Target, an EF-hand domain-containing protein from Cryptophyceae: MAELLEESQMQELSKVFRTFDLQTKGTLDTRELGACFRCFGYVATEADLADLVNEVGGTVDFAQFVHIMQKKMKDCDPIAEMTAAFKAIDADSDGQISKSELKDVFAMLMGFEPTAVEVDELMREADVDGDGRISQLDFVNVLS
Starting binder, a minibinder of 84 residues: MFRSFKYYRVVRRIKRRIRKLKKKLEKNAGITSELREALKELKAVFEEVIEEGSPNVYADFFVILLYLKYLERKFKEKLAAAQS

Predicted complex (target, then binder):
Amino acid sequence: MAELLEESQMQELSKVFRTFDLQTKGTLDTRELGACFRCFGYVATEADLADLVNEVGGTVDFAQFVHIMQKKMKDCDPIAEMTAAFKAIDADSDGQISKSELKDVFAMLMGFEPTAVEVDELMREADVDGDGRISQLDFVNVLS
Amino acid sequence: MFRSFKYYRVVRRIKRRIRKLKKKLEKNAGITSELREALKELKAVFEEVIEEGSPNVYADFFVILLYLKYLERKFKEKLAAAQS
């Protein structure tokens, strides 16, 4: 595999890996990999992290960590990032964002509680098909 | 390239502007040019942050963009009511 990283990027990856390899094992578990992702501004669910770790045999050494991060850096896929954001909001994982989920995420991100009337009206702005829920397609349409 | 504190600073600034727009709308003040400016700034920051590879921006932008669209609709409704 051709190396596509600059020396400064490799040094930064090495620094972060050592920072979160707290027991100096030369490997990361799921929790430690998640901390590395957050340091680089990436968000992944615990299930996604577990899948990544399991794909490489249960622990992630430095070479595997570099490979994972290279794919993240090259894979600038807006649809995948929108999908991850949608899944983070959809607390009950039913594939749609409810009024209560919208209210909760709005309050968390905007820092003030919307009124019930405001929540209803925000749902109307996002809900293309008028069914009282926000589908993933509705979410993507708002961002496009 | 990796993690950007610029993202958090700019998003906080946009949220402060949105709170000011909400107050102006409550006072029936004209906000159309300010809404247009806020949307333009949000789009510019969004494009810059995506280029830097900050993947968790979409939840913030979803909520912010949705609220700006709501403010625009409420303002248009107030104008229509004033004409009738």

EF-hand proteins are best known for binding calcium. The site used here is mostly helical and has two characters. One part is greasy, with target residues such as Leu13, Phe40, Met73, Leu109, Phe139 and Leu143. The other is an acidic rim that includes Glu118, Glu121 and Glu125. The starting binder lays its third helix along much of this surface, with Phe62, Val63 and Leu66 on hydrophobic residues and Lys22, Arg73 and Lys74 paired with the glutamates. Every structure and every binding effect described here was computed by a model, not measured in a laboratory.

### Round 1: R3M

What happens when Arg3, in the binder's N-terminal loop, becomes methionine? The mutation is predicted to be neutral, so the working design stays as it is. Arg3 has no lasting contact with the target, while Met3 rests against target Phe40. One more greasy contact at this edge may simply add little.

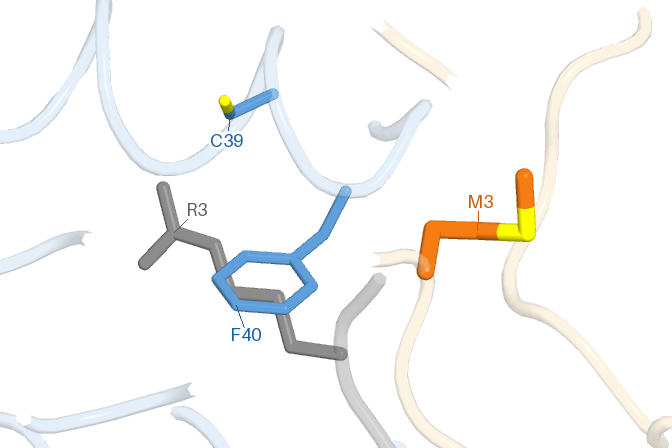
R3M with the old side chain in gray, the new one in orange and target residues Cys39 and Phe40 in blue, the old binder laid onto the new pose. Each close-up shows one of several predicted models, with close polar atoms joined by dashes; the discussion ignores those that don't recur across predictions.

### Round 2: Y58F

Does Tyr58, on the binder's third helix, need its hydroxyl? Y58F makes no real difference to predicted binding, and the working design is kept. Both rings lie against target Glu81, Met82 and Leu143. Small contacts appear elsewhere, such as binder Ser4 with target Phe40. The hydroxyl probably contributes little here.

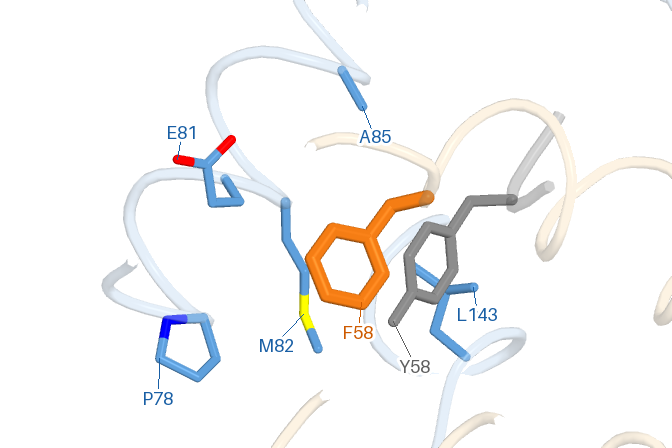
Y58F beside target residues Pro78, Glu81, Met82, Ala85 and Leu143.

### Round 3: N56Y

Can a large aromatic residue do more than Asn56, in the loop before the third helix? The predicted effect of N56Y is neutral, and the working design does not change. Asn56 touches target Val43; Tyr56 reaches Tyr42 and Cys76 instead, as the binder settles slightly differently. One set of contacts seems to be traded for another of similar worth.

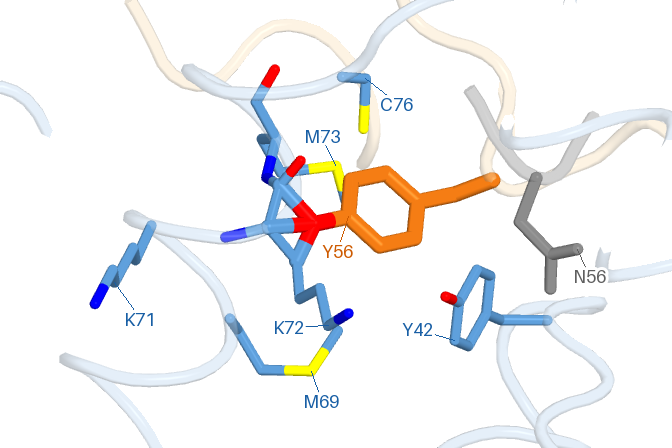
N56Y near target residues Tyr42, Met69, Lys71, Lys72, Met73 and Cys76, with the old binder laid onto the new pose.

### Round 4: E52I

What if Glu52, at the end of the binder's second helix, becomes isoleucine? E52I is a better predicted binder and becomes the working design. Neither side chain meets the target, and the changes elsewhere are mixed: binder Pro55 and Asn56 gain contacts with Cys76 and Tyr42, while Leu66 and Tyr70 lose theirs with Leu122. The contacts don't explain the gain, though shedding a negative charge near an acidic target may help.

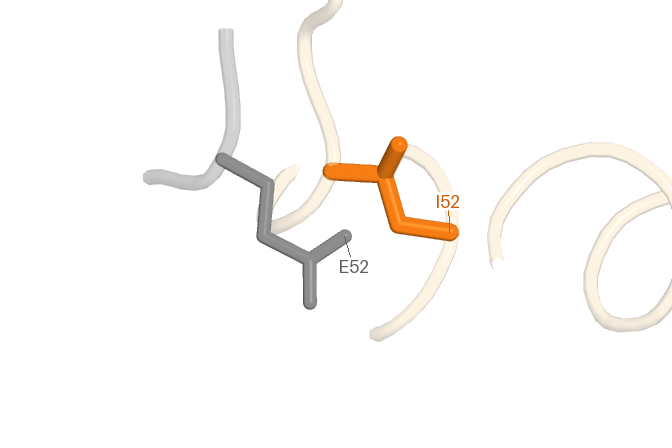
E52I, with the old binder laid onto the new pose and no target residue close enough to be drawn.

### Round 5: M1S

Does it matter if the first residue, Met1, becomes a small polar serine? M1S is predicted to improve binding, and it joins E52I in the working design. Met1 has no lasting contact, and Ser1 only grazes target Met73. Elsewhere, binder Tyr70 regains Leu122, but Phe2 loses Leu13 and Pro55 loses Cys76. Nothing in these contacts accounts for the improvement.

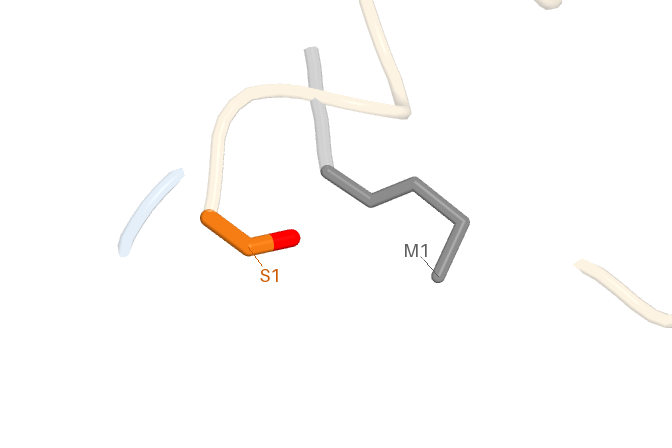
M1S, with no target residue close enough to be drawn.

### Round 6: N56Y

Would tyrosine at position 56 fare differently now that the working design has changed? This time N56Y is expected to hurt, and it is not carried forward. Asn56 sits on target Tyr42; Tyr56 covers both Gly41 and Tyr42, and binder Phe2 picks up Leu13 and Phe40. More contact does not bring a better prediction. The bulky ring may cost more than it earns in this loop.

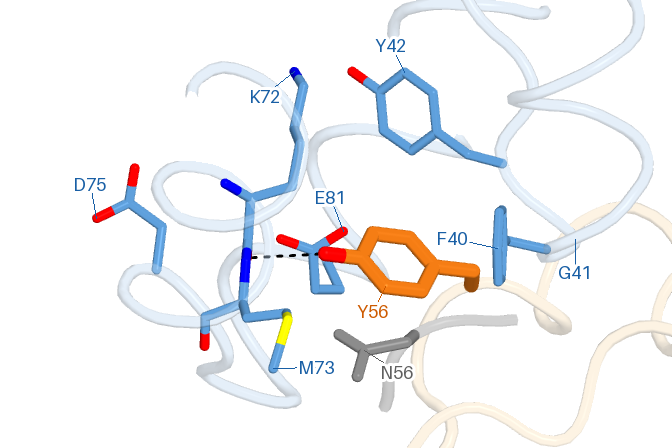
N56Y near target residues Phe40, Gly41, Tyr42, Lys72, Met73, Asp75 and Glu81.

### Round 7: Y67W and Y70D

What do two mutations on the third helix do together, one enlarging an aromatic ring and the other replacing a ring with an acid? The pair is predicted to be strongly deleterious, and the working design stands. Tyr67 lies on target Phe106 and Phe112, whereas Trp67 moves to Met110 and Leu122. Tyr70 covers Glu118, Glu121 and Leu122; Asp70 is left close to Glu121 and Glu125. Repulsion between these like charges is a likely part of the loss, but the pair cannot be separated. The whole binder also shifts, and a new salt bridge from binder Asp60 to target Arg38 does not make up for it.

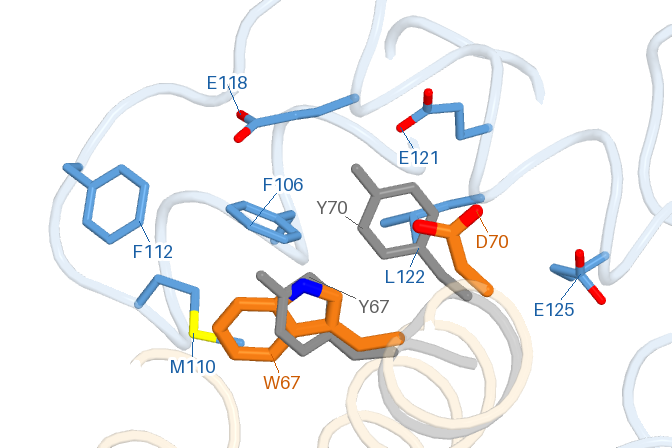
Y67W and Y70D beside target residues Phe106, Met110, Phe112, Glu118, Glu121, Leu122 and Glu125.

### Round 8: F5L

Can leucine stand in for Phe5, at the start of the binder's first helix? F5L is a poorer predicted binder, so Phe5 stays in the working design. The phenylalanine nestles among target Gln9, Leu13, Phe40 and Met73. Leu5 keeps none of these and meets only Val16, in a shifted pose. The smaller side chain, lacking a ring, probably fills this greasy spot less well.

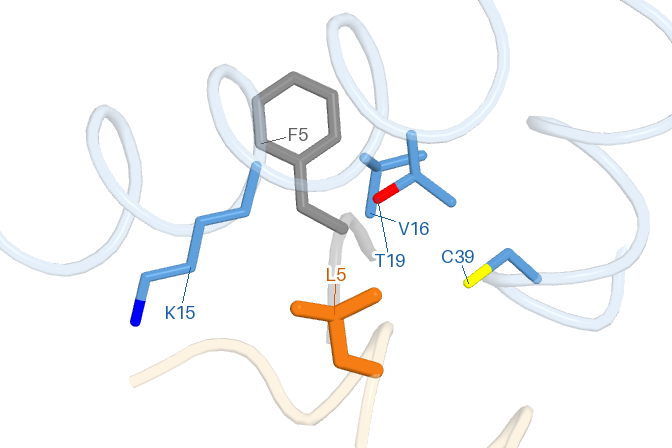
F5L near target residues Lys15, Val16, Thr19 and Cys39, with the old binder laid onto the new pose.

### Round 9: L79V

Could trimming Leu79, near the far end of the third helix, change anything? L79V is predicted to help by a wide margin, and it enters the working design. Position 79 does not touch the target before or after. Elsewhere, binder Phe2 gains Phe37, and Lys6 gains both packing and a hydrogen bond to the backbone of Leu143. Those gains may contribute, but how residue 79 would cause them is not apparent.

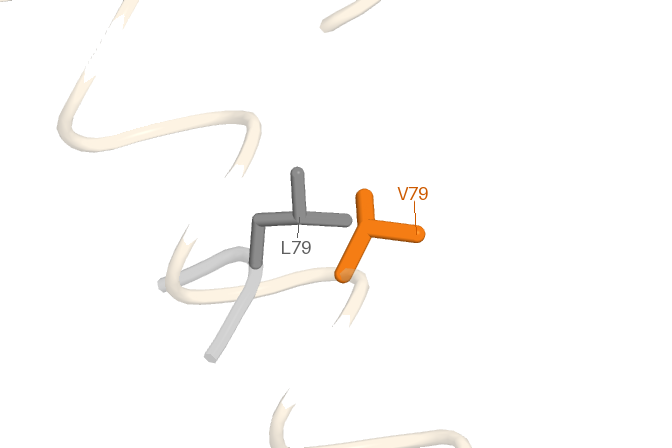
L79V, with the old binder laid onto the new pose and no target residue close enough to be drawn.

### Round 10: F5V and L65F

What if Phe5 shrinks to valine while Leu65, on the third helix, grows to phenylalanine? Together they are predicted to impair binding severely, and neither is kept. Val5 loses every contact Phe5 had, including target Leu13, Phe40 and Met73. Phe65 keeps Leu143 but gives up Val142. The binder shifts, and Phe2 loses Phe37, Tyr42 and Met69. The loss of bulk at position 5 fits the F5L result, though the share due to L65F is unknown.

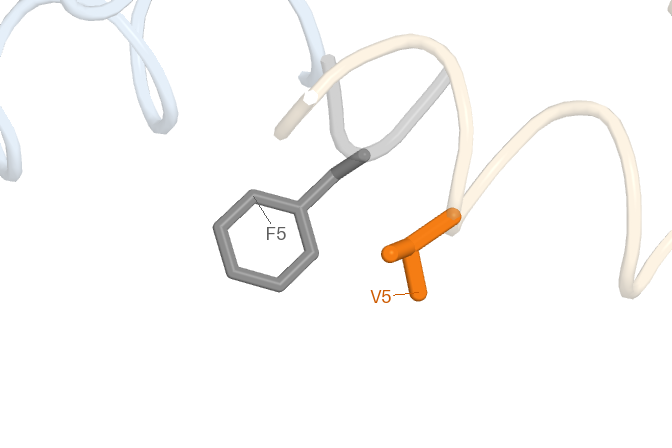
F5V, with the old binder laid onto the new pose and no target residue close enough to be drawn.

### Round 11: E41H and Y58F

How does Y58F fare when Glu41, on the second helix, also becomes histidine? The predicted effect of the pair is positive, and both mutations enter the working design. Glu41 hardly meets target Phe112; His41 settles against it and hydrogen-bonds to the backbone of Met110. Phe58 keeps the tyrosine's contacts with Glu81, Met82 and Leu143. Since Y58F alone was neutral in an earlier background, His41 may supply much of the gain, but this pair does not prove it.

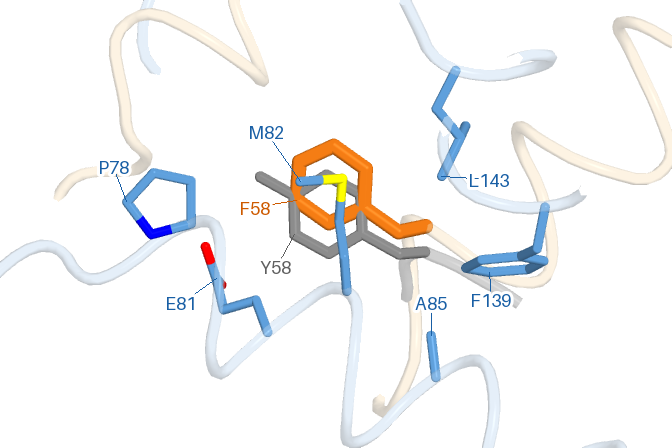
Y58F beside target residues Pro78, Glu81, Met82, Ala85, Phe139 and Leu143.

### Round 12: E51D

Does a shorter acid serve as well as Glu51, late in the second helix? E51D leaves the prediction essentially unchanged, and the working design keeps Glu51. The glutamate has only a passing contact with target Arg38, and Asp51 loses it. So weak a contact probably had little to give.

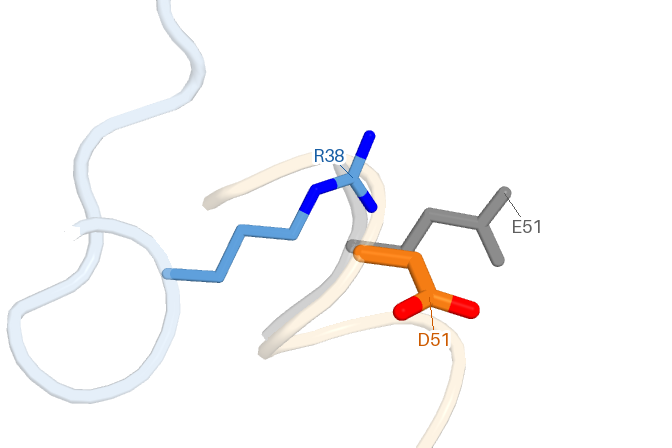
E51D near target residue Arg38.

### Round 13: K6F

Is Lys6, on the first helix, better replaced by an aromatic ring? K6F is expected to hurt, so the lysine stays. Both side chains lie against target Pro78, Met82 and Leu143, but Phe6 cannot keep the lysine's hydrogen bond to the backbone of Leu143. Binder Arg13 gains one there, while Arg3 loses its salt bridge with Glu81. Losing polar interactions is a plausible reason for the decline.

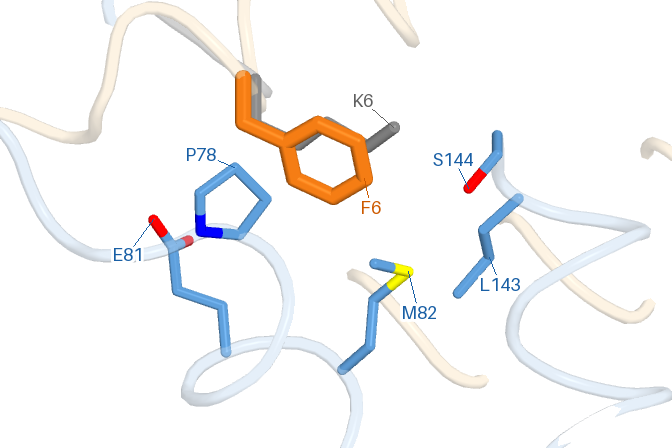
K6F beside target residues Pro78, Glu81, Met82, Leu143 and Ser144.

### Round 14: F58Y and Y67M

What if position 58 returns to tyrosine while Tyr67 becomes methionine? The pair makes a poorer predicted binder, and the working design holds. Tyr58 repeats the contacts of Phe58. Met67 stays on target Phe106 but loses Met110, and binder Arg73 no longer lies against Glu125. Losing the ring at 67 may matter more, given how alike the two residues at 58 look, but the mutations were not tested apart.

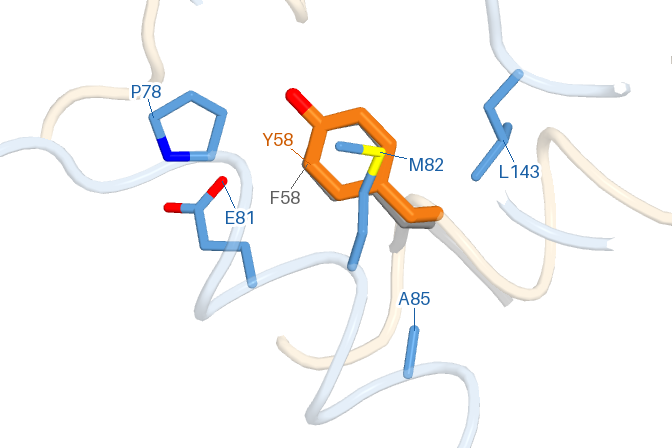
F58Y beside target residues Pro78, Glu81, Met82, Ala85 and Leu143.

### Round 15: E51T

Does position 51 need an acid at all? Apparently not: E51T is predicted to be neutral, and Glu51 is retained. Thr51 brushes target Arg38 as lightly as the glutamate does, so the charge seems to matter little here.

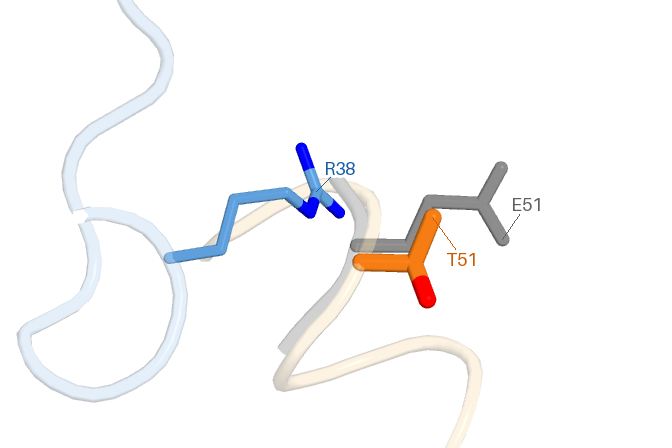
E51T near target residue Arg38.

### Round 16: F2Y and F5Y

Can Phe2 and Phe5 both take on a hydroxyl? The double mutation is predicted to be deleterious, and the working design remains. Tyr2 keeps target Tyr42 and Lys72 but loses Phe37, Met69 and Met73. Tyr5 keeps Gln9 and Met73 but loses Leu5, Glu12, Leu13 and Phe40. Binder Arg3 also loses its backbone hydrogen bond with Phe40 and its salt bridge with Glu81. Polar hydroxyls may suit these greasy surroundings poorly, though the two changes cannot be told apart.

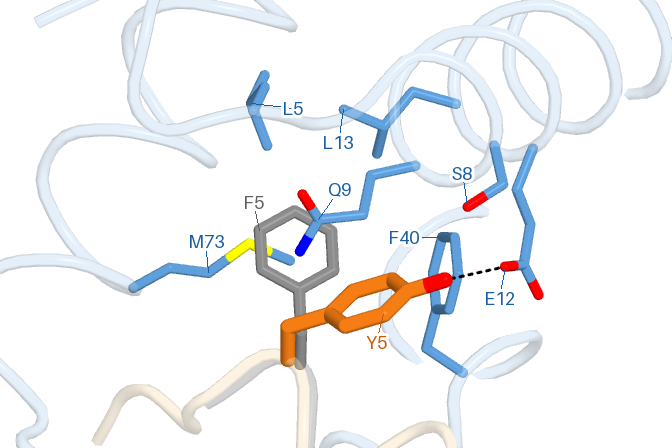
F5Y beside target residues Leu5, Ser8, Gln9, Glu12, Leu13, Phe40 and Met73.

### What this target wants

The best design overall is the one set in round 11, carrying M1S, E41H, E52I, Y58F and L79V. It is predicted to bind far better than the start, with a confidently modelled interface.

Final binder: SFRSFKYYRVVRRIKRRIRKLKKKLEKNAGITSELREALKHLKAVFEEVIEIGSPNVFADFFVILLYLKYLERKFKEKVAAAQS

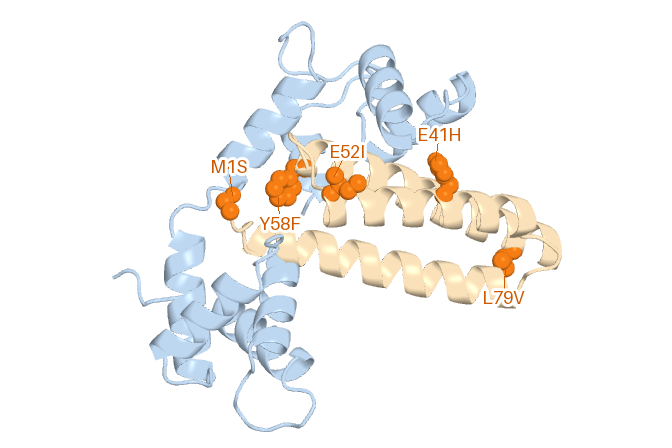
The whole final complex, with the target in pale blue, the binder in pale orange and the side chains that differ from the start as orange spheres.

The predictions favor a greasy anchor at the binder's N-terminus. Position 5 wants phenylalanine: leucine alone did worse, and valine and tyrosine did worse in pairs. Phe2 shares that pocket, but was tested only alongside Phe5. Lys6 suits its place by combining packing with a hydrogen bond, which phenylalanine cannot match.

On the third helix, Phe62, Val63 and Leu66 cover hydrophobic target residues, though none was varied. Position 58 accepts either phenylalanine or tyrosine. An aromatic residue at 67 looks useful, with tyrosine the safest choice, but both alternatives were tested in pairs. Near Glu121 and Glu125, the modelled salt bridges of Lys74 and Arg73 make basic side chains sensible, and an acid at position 70 is best avoided. His41 is a promising partner for the backbone of Met110.

Avoid tyrosine at 56, which was neutral at best, and expect little from position 51. Finally, M1S, E52I and L79V were predicted to help with almost no direct contact of their own, so residues outside the interface deserve testing even when the reason stays unclear.